Mutational analysis of a nanobody designed against a putative dimethyl sulfoxide reductase chaperone

The target is a putative bacterial dimethyl sulfoxide reductase chaperone: MTDIESLTTFREDAYRLLAACYYPPTKELLEENCCALLAVLLDQAIPDAAQCAREAEQTMGADLEPLMVEHARLFIGPFHLVAPPYGSLYLDDARTVMGESTARVAAFYQSCGLRLADDFHELPDHIAVELEFLSYLAHEEREAVVMDNRDEVDRLAGLQREFLATYLLPWLEPFTRAIIDDGESPFYQAVARCTAAFVNADNEALTAKEHA

The starting nanobody, numbered sequentially along the chain, is: QVQLVESGGGLVQAGGSLRLSCAASGRTFSPRATGWFRQAPGKEREIVGAIRIFLGTQYYADSVRGRVTISRDYAQNTVYLQMNSLKPEDTAVYYCAATYNSLFPNIDNIDDYDYWGQGTQVTVSS

In silico complex, binder last:
């Protein structure tokens, strides 16, 4: 009871805060203390991830421009990307953006009643978008728990397990590895370690709940 | 539960300035978008301006473009609407709104906002 409710309570916010770290940096990222809040949220449940969030806070710096430069080098270009932030570049045989898995991710969102806004310029399988989607599902699961709707809780947990197993976990490790090994950015290296630690722990908890 | 409470409305002369505040309560760190809407007597509620959090996208209605700015104070969990060069046609009830549940909302679309304040009256005299 307490473990399941505790996981549901902090998971929504942890996914959203991690997603914020992968969008192009804005002053809101600096001003909202996202990494400090993330460390507080994770501290009791996933101490290793919380430590990584504290390292991200400590290495973020006070200035936006260095973060923007590092973000662009890692995730945007204009040259060879260190860690392409799209699932299709890791999952599809062609290894290009807008691959078959991109369309499947979009279809998955649509089966949940969601679509990206017409003026939104990221692809459905961007790391930040996939993390935000998991935040959405965690929110919906928490609402179902509050309403004591056990069938809906089970359905939403199943959706989370399927999305993680099919569309995030298969590329999360090579994505985060590239940042950690080749990123040359202490901030993004800490963010990547936090992402890997949190998402893997969340998947283990969701899988344990299924068998219990 | 998120609650939004507007303040700062009142009577102001044309050409004046006014800053509206929207205090949010609840544990949610940031909405996906926040915005300001207004409703004049006998008219439909319309967008004034909105922002996407973390993505930086801003929208301002043509009728107020250049005269208003949305900003946030994260320490106080408060959203502001700074209005300058006010005109009598700006007279309306102003509402703060936020969305947490839409994955990537159309920030100019009233139907994408989950939470609403009760409104604050702004009256601009000639």
């Amino acid at each position: 009871m307490t473990d399941i409710e505790s996981l549901t309570t902090f998971r929504e916010d942890a996914y959203r805060l991690l997603a914020a770290c992968y969008y192009p940096p804005t002053k809101e990222l600096l001003e909202e203390n996202c990494c400090a809040l993330l460390a507080v949220l994770l501290d009791q449940a996933i101490p290793d991830a919380a430590q990584c969030a504290r390292e991200a806070e400590q290495t973020m710096g006070a200035d936006l421009e260095p973060l923007m430069v590092e973000h662009a080098r890692l995730f945007i270009g204009p040259f060879h990307l260190v860690a392409p932030p799209y699932g299709s570049l890791y999952l599809d045989d062609a290894r290009t953006v807008m691959g078959e898995s991109t369309a499947r991710v979009a279809a998955f969102y649509q089966s949940c009643g969601l679509r990206l806004a017409d003026d939104f310029h990221e692809l459905p399988d961007h790391i930040a978008v996939e993390l935000e989607f998991l935040s959405y599902l965690a929110h919906e699961e928490r609402e179902a728990v509050v309403m004591d709707n056990r069938d809906e809780v089970d359905r939403l947990a199943g959706l989370q397990r399927e999305f993680l197993a099919t569309y995030l976990l298969p590329w999360l490790e090579p994505f985060t590895r590239a940042i950690i090994d080749d990123g040359e950015s202490p901030f993004y290296q800490a963010v990547a370690r936090c992402t890997a630690a949190f998402v893997n722990a969340d998947n283990e908890a969701l899988t344990a709940k299924e068998h219990a | 539960q998120v609650q939004l409470v507007e303040s700062g409305g009142g009577l102001v002369q044309a050409g004046g300035s006014l800053r509206l505040s929207c205090a949010a309560s609840g544990r949610t760190f940031s909405p996906r978008a926040t915005g300001w809407f207004r409703q004049a007597p006998g008219k439909e509620r319309e967008i004034v301006g909105a922002i996407r959090i973390f993505l930086g996208t801003q929208y301002y209605a043509d009728s107020v473009r250049g005269r208003v700015t949305i900003s946030r104070d994260y320490a106080q969990n408060t959203v502001y609407l700074q209005m300058n060069s006010l005109k009598p046609e700006d007279t309306a009830v102003y509402y703060c709104a936020a969305t947490y549940n839409s994955l990537f909302p159309n920030i100019d679309n009233i139907d994408d906002y989950d939470y609403w304040g009760q409104g604050t009256q702004v009256t601009v005299s000639s």

Every statement about binding derives from a predicted interface score, and the structures are likewise computed rather than measured.

The first trial combines S30T in CDR1 with L55F in CDR2. Binder Ser30 hydrogen-bonds to target Glu32 and, through its backbone, Arg16, while binder Leu55 rests against target Tyr23 and Phe120. The pair is predicted to be strongly deleterious. No reliable binding pose emerges; either larger side chain could crowd its site.

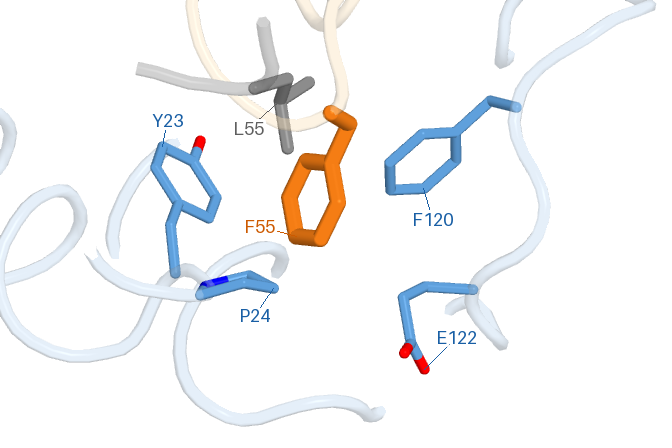
L55F, with the old side chain gray, the new one orange, and target Tyr23, Pro24, Phe120 and Glu122 blue. These views use one predicted model apiece and draw its polar contacts as dashes; the discussion ignores those that don't recur across predictions.

R32K alters a CDR1 arginine that forms a salt bridge with target Glu132 and lies against the like-charged target Arg16. The variant is a poorer predicted binder, with an uncertain pose. Lysine preserves the charge, so arginine's reach or flat guanidinium group probably matters.

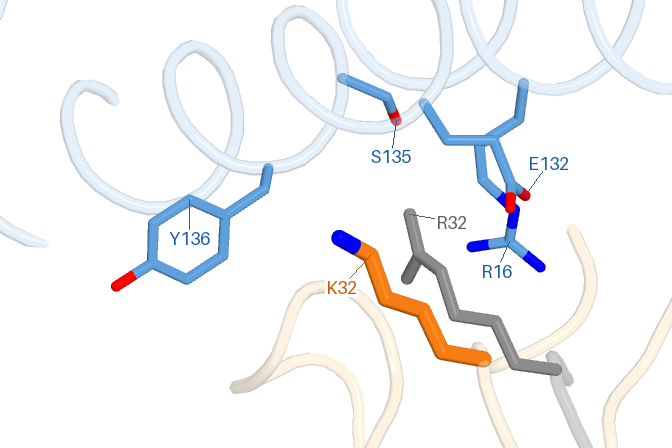
R32K beside target Arg16, Glu132 and Tyr136.

In CDR3, L103G removes a side chain that contacts target Leu114, Glu132 and Phe133. The modelled interface deteriorates sharply, and the nanobody cannot be placed with confidence. Glycine presumably sacrifices hydrophobic packing and loosens the loop.

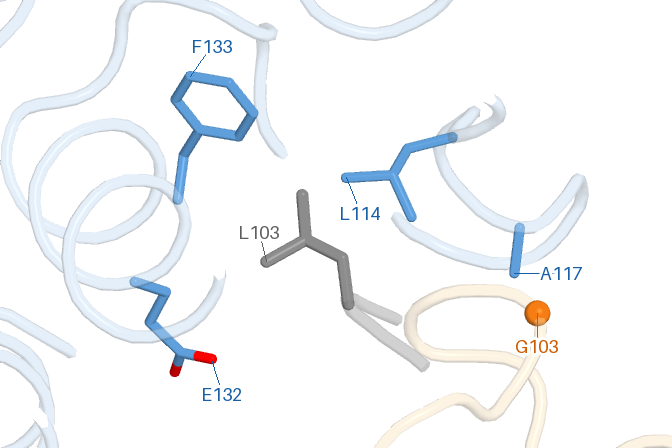
L103G laid onto the parent pose, with target Leu114, Glu132 and Phe133.

The next trial makes S30T alone, at the serine bonded to target Arg16 and Glu32. It is far inferior by the score and lacks a dependable pose. Threonine retains the hydroxyl, suggesting that its extra methyl group disturbs the local geometry. This mutation could account for the first trial's loss, leaving the effect of L55F unknown.

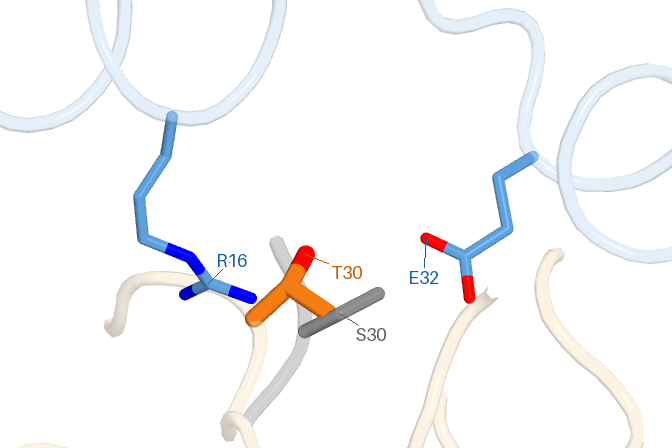
S30T laid onto the parent pose, with target Arg16 and Glu32.

F54Y and L55D change adjacent CDR2 residues. Binder Phe54 sits among target Ala20, Glu28, Leu29, Glu32 and Cys34, and binder Leu55 meets target Tyr23 and Phe120. The modelled interaction gets much weaker, with no well-defined pose. Burying either a hydroxyl or a carboxylate could be costly, but their effects are not separated.

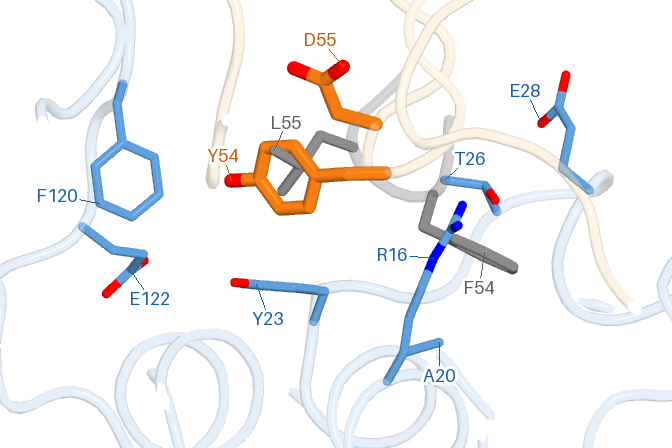
F54Y and L55D among target Ala20, Tyr23, Glu28 and Phe120.

F54Q replaces the same ring, which covers target Ala20 and Leu29, with an amide. The result is a much poorer predicted binder whose placement is unresolved. This largely helical patch appears to need a bulky nonpolar partner.

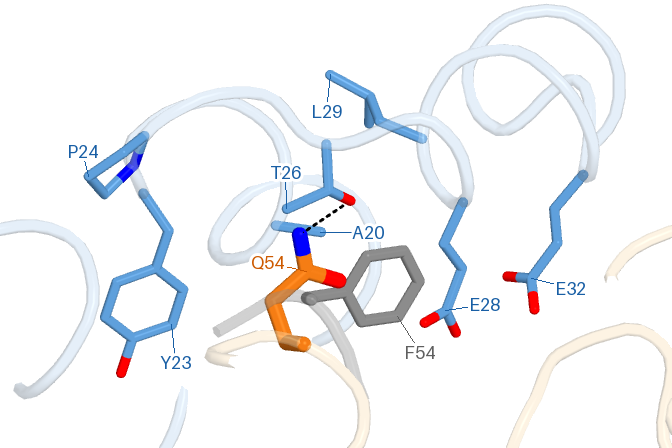
F54Q with target Ala20, Glu28, Leu29 and Glu32.

N101L changes a CDR3 asparagine that touches and hydrogen-bonds to target His139. The mutation is predicted to be deleterious. No trustworthy pose is available, though leucine's inability to form a side-chain hydrogen bond may contribute.

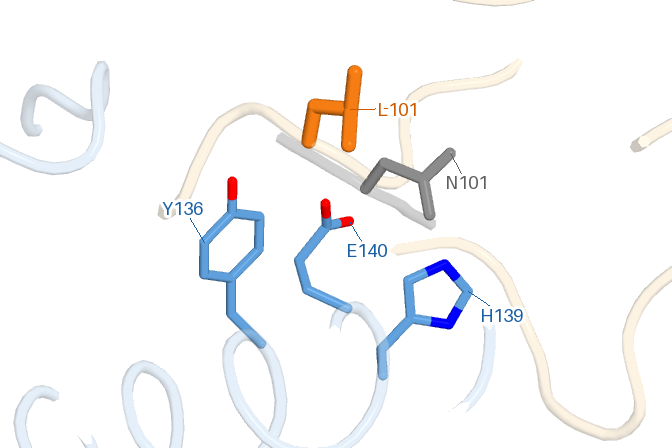
N101L near target Tyr136, His139 and Glu140.

R32L is then paired with F54Y, altering both the arginine bridged to target Glu132 and the ring over target Ala20 and Leu29. The modelled interface deteriorates greatly and the pose becomes uncertain. The lost charge, the added hydroxyl or both may be responsible.

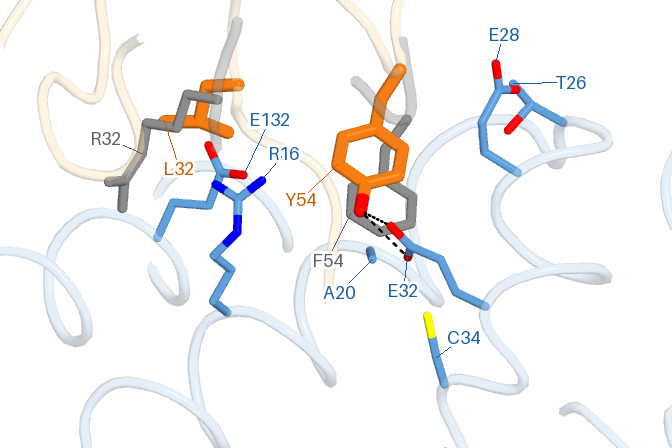
F54Y and R32L with target Arg16, Ala20, Glu32 and Glu132.

L55I substitutes an isomer for the leucine against target Tyr23 and Phe120. It is predicted to be neutral and is not carried forward. Isoleucine keeps both contacts, which suggests that either aliphatic shape suits these rings. Elsewhere, binder Arg32 gains contact with target Tyr136, while losses include the bond from binder Ser30 to target Glu32.

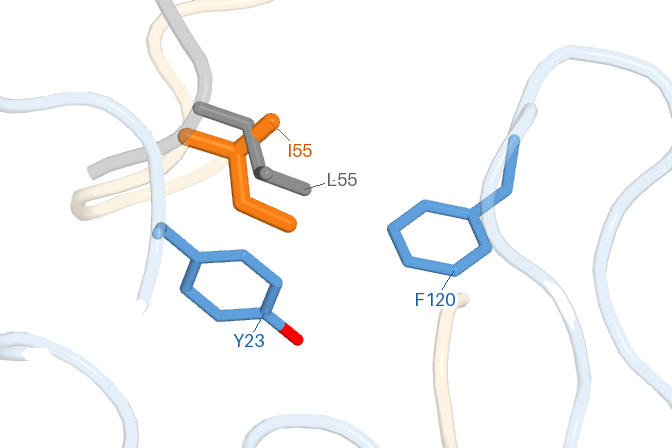
L55I beside target Tyr23 and Phe120.

F29H and F104Y come together. In CDR1, Phe29 contacts target Leu17, Cys34 and Leu37. In CDR3, Phe104 lies among target Tyr23, Leu116, Phe120, Val129 and Glu132, with a backbone-to-backbone hydrogen bond to Ala117. By the score, the variant is far inferior. It has no reliable pose, and added polarity could be unfavorable at either mostly hydrophobic site.

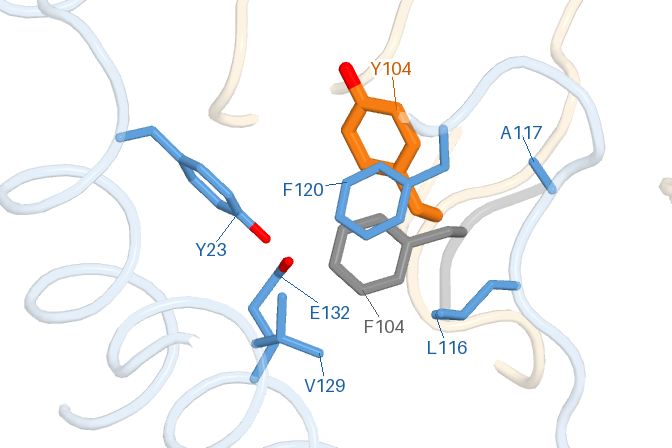
F104Y among target Tyr23, Leu116, Phe120 and Val129.

F29Y adds a hydroxyl to the ring resting on target Leu17, Cys34 and Leu37. The modelled interaction gets weaker. The tyrosine lies instead against target Glu12, Arg16 and His139; binder Arg27 loses its salt bridge to that glutamate, and binder Asn101 its hydrogen bond to the histidine. The original nonpolar site probably accommodates the hydroxyl poorly.

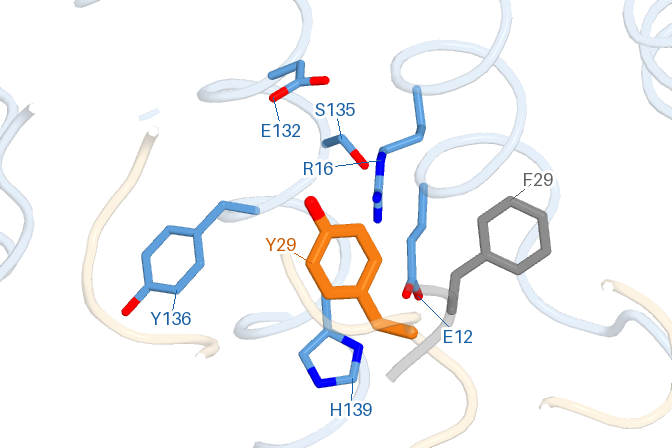
F29Y with target Glu12, Arg16 and His139, the parent laid onto the new pose.

S30D with N101Y replaces the serine bonded to target Arg16 and Glu32 and the asparagine bonded to target His139. The combination is predicted to be highly deleterious and yields no settled pose. Repulsion between the aspartate and target Glu32 is plausible, although the bulky tyrosine may also contribute.

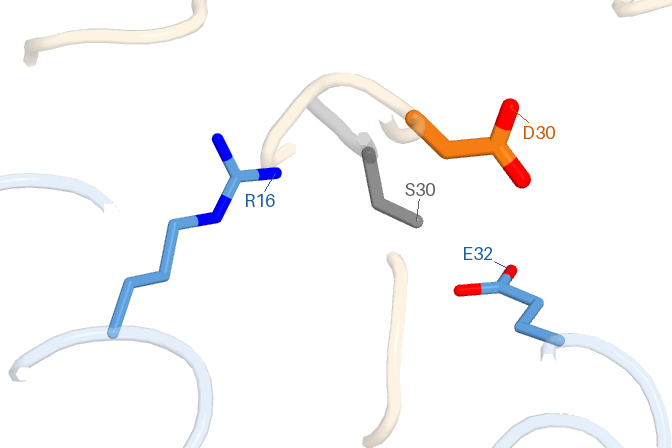
S30D beside target Arg16 and Glu32.

F104A removes the ring surrounded by target Tyr23, Leu116, Phe120, Val129 and Glu132. This gives a poorer predicted binder of uncertain orientation. A methyl group is probably too small to fill this hydrophobic pocket.

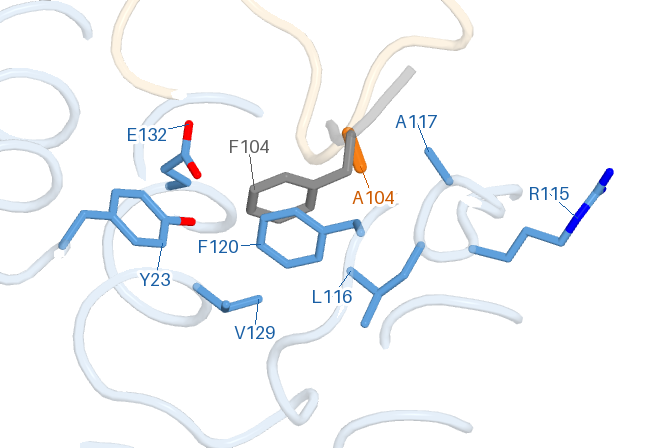
F104A with target Tyr23, Leu116, Phe120 and Val129.

I53H is combined with N101L. Ile53, in CDR2, only grazes target Glu32, while binder Asn101 hydrogen-bonds to target His139. The modelled interface improves, and the double mutant becomes the parent sequence. Binder His53 contacts and hydrogen-bonds to target Glu28, which also gains a bond from the binder's Phe54 backbone. Binder Leu101 still touches target His139, without the hydrogen bond. Because N101L alone is predicted to be deleterious, the gain likely depends on the histidine engaging that glutamate.

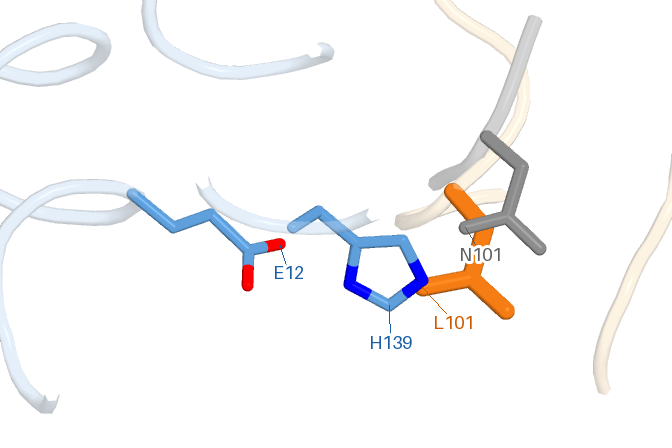
N101L with target Glu12 and His139.

On this parent sequence, F104Y is made alone, at a ring contacting target Leu116, Phe120, Val129 and Glu132. The modelled interaction gets far weaker. The pose shifts, and the tyrosine retains only target Phe120 as a packing partner. Binder Ser30 and His53 lose their hydrogen bonds to target Glu32 and Glu28, respectively. The pocket seems unable to accept the hydroxyl, with consequences for the other loops.

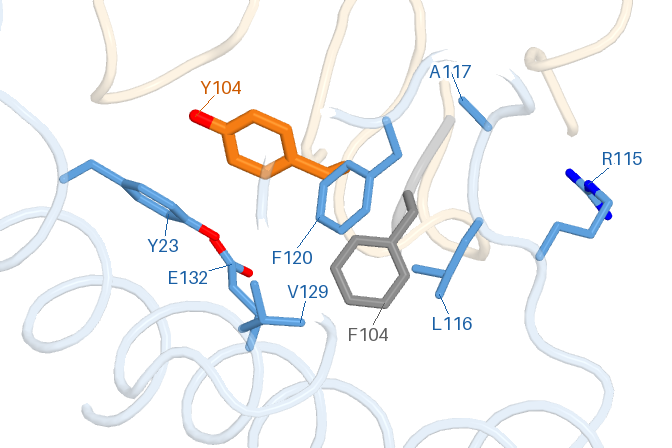
F104Y beside target Leu116, Phe120, Val129 and Glu132.

L103V shortens the leucine lying against target Leu114, Glu132, Phe133 and Tyr136. The mutation is predicted to be strongly beneficial and enters the parent sequence. Binder Val103 takes over the pocket formed by target Tyr23, Leu116, Phe120 and Val129, and its backbone hydrogen-bonds to target Ala117 and Glu132. The previous occupant, binder Phe104, now reaches target Tyr109, Leu114 and Phe133. In CDR1, Arg32 bridges to target Glu32, while binder Ser30 and Pro31 lose their hydrogen bonds; target Arg16 bonds instead to the backbone of binder Tyr100. The gain probably reflects a shift of CDR3 that seats both valine and phenylalanine in hydrophobic sites, packing that glycine could not supply.

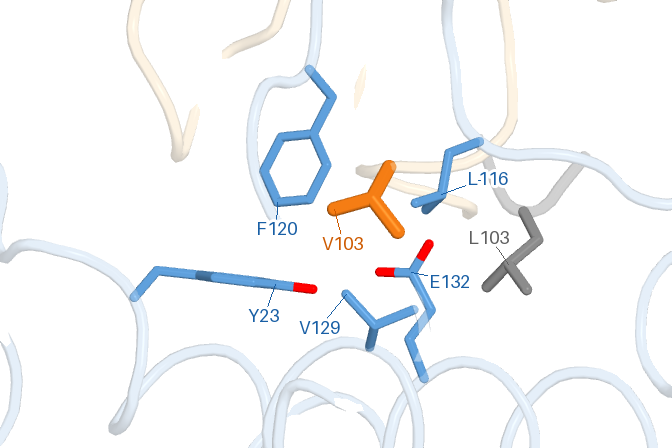
L103V with target Tyr23, Leu116, Phe120 and Val129, the previous parent laid onto the new pose.

R32K is next paired with N106D. Binder Arg32 now bridges to target Glu32, and Asn106 in CDR3 touches target Ala117 and hydrogen-bonds to the backbone of target Asp118. The variant is inferior by the score. The lysine rests against target Arg16 without the salt bridge. The aspartate pairs with target Arg115 but also approaches target Asp118 and Asp119, where repulsion may offset that attraction. Either mutation could explain the decline.

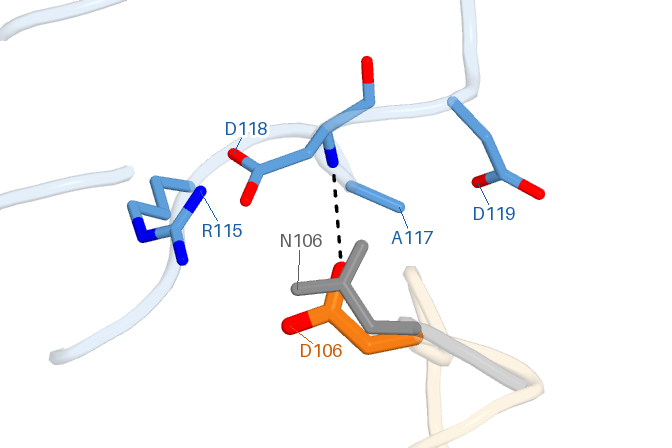
N106D near target Arg115, Asp118 and Asp119.

F29L and L55I alter the phenylalanine now against target Asp13 and Arg16 and the leucine against target Tyr23 and Phe120. The modelled interface deteriorates, so neither is retained. Both new residues keep those partners, and binder Leu29 adds target Leu17. Binder Ser30 and Pro31 regain their original hydrogen bonds, but the binder loses its Arg32 salt bridge, its Tyr100 backbone bond and the contact of its Phe54 with target Leu29. This partial return to the earlier arrangement may be the cost. F29L is the likelier cause, although the neutral result for L55I comes from a different parent sequence.

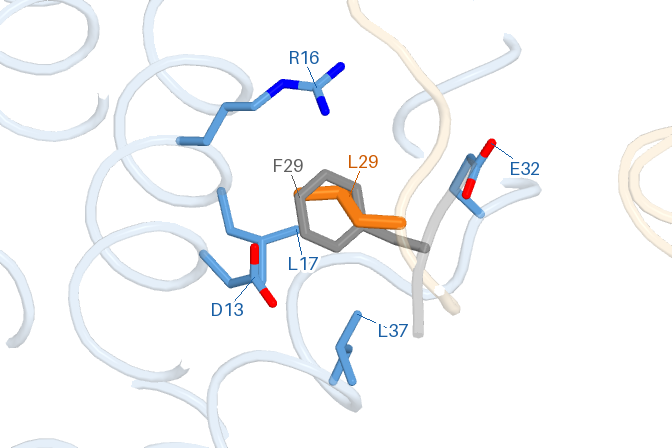
F29L with target Asp13, Arg16 and Leu17.

The best design overall carries I53H, N101L and L103V. It is a far better predicted binder than the starting nanobody, and its interface is modelled with moderate confidence. Its sequence is: QVQLVESGGGLVQAGGSLRLSCAASGRTFSPRATGWFRQAPGKEREIVGAIRHFLGTQYYADSVRGRVTISRDYAQNTVYLQMNSLKPEDTAVYYCAATYLSVFPNIDNIDDYDYWGQGTQVTVSS

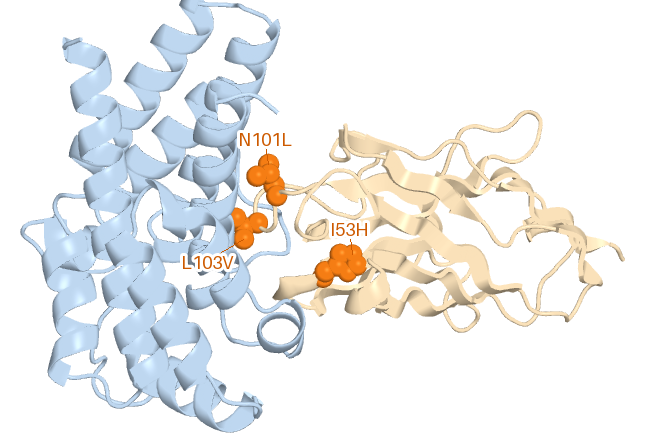
The final complex, with the target pale blue, the binder pale orange, and the side chains introduced by I53H, N101L and L103V as orange spheres.

The predictions favor a binder anchored by nonpolar side chains in CDR3 and CDR2. Position 103 does best with a compact valine in the pocket of target Tyr23, Leu116, Phe120 and Val129, alongside a phenylalanine at 104 that reaches target Tyr109, Leu114 and Phe133. They also favor phenylalanine at 54 over target Ala20, Leu29 and Cys34, an aliphatic residue at 55 against target Tyr23 and Phe120, and phenylalanine at 29. Around this core, the target's glutamates appear to reward polar partners, namely arginine rather than lysine at binder position 32 and histidine at 53, the latter tested only with leucine at 101.

The predictions disfavor tyrosine at binder positions 29 and 104, glutamine at 54, threonine at 30 in the starting pose, and truncation to glycine at 103 or alanine at 104. Aspartate at 30, 55 or 106 also warrants caution, although each appears only in a double mutant.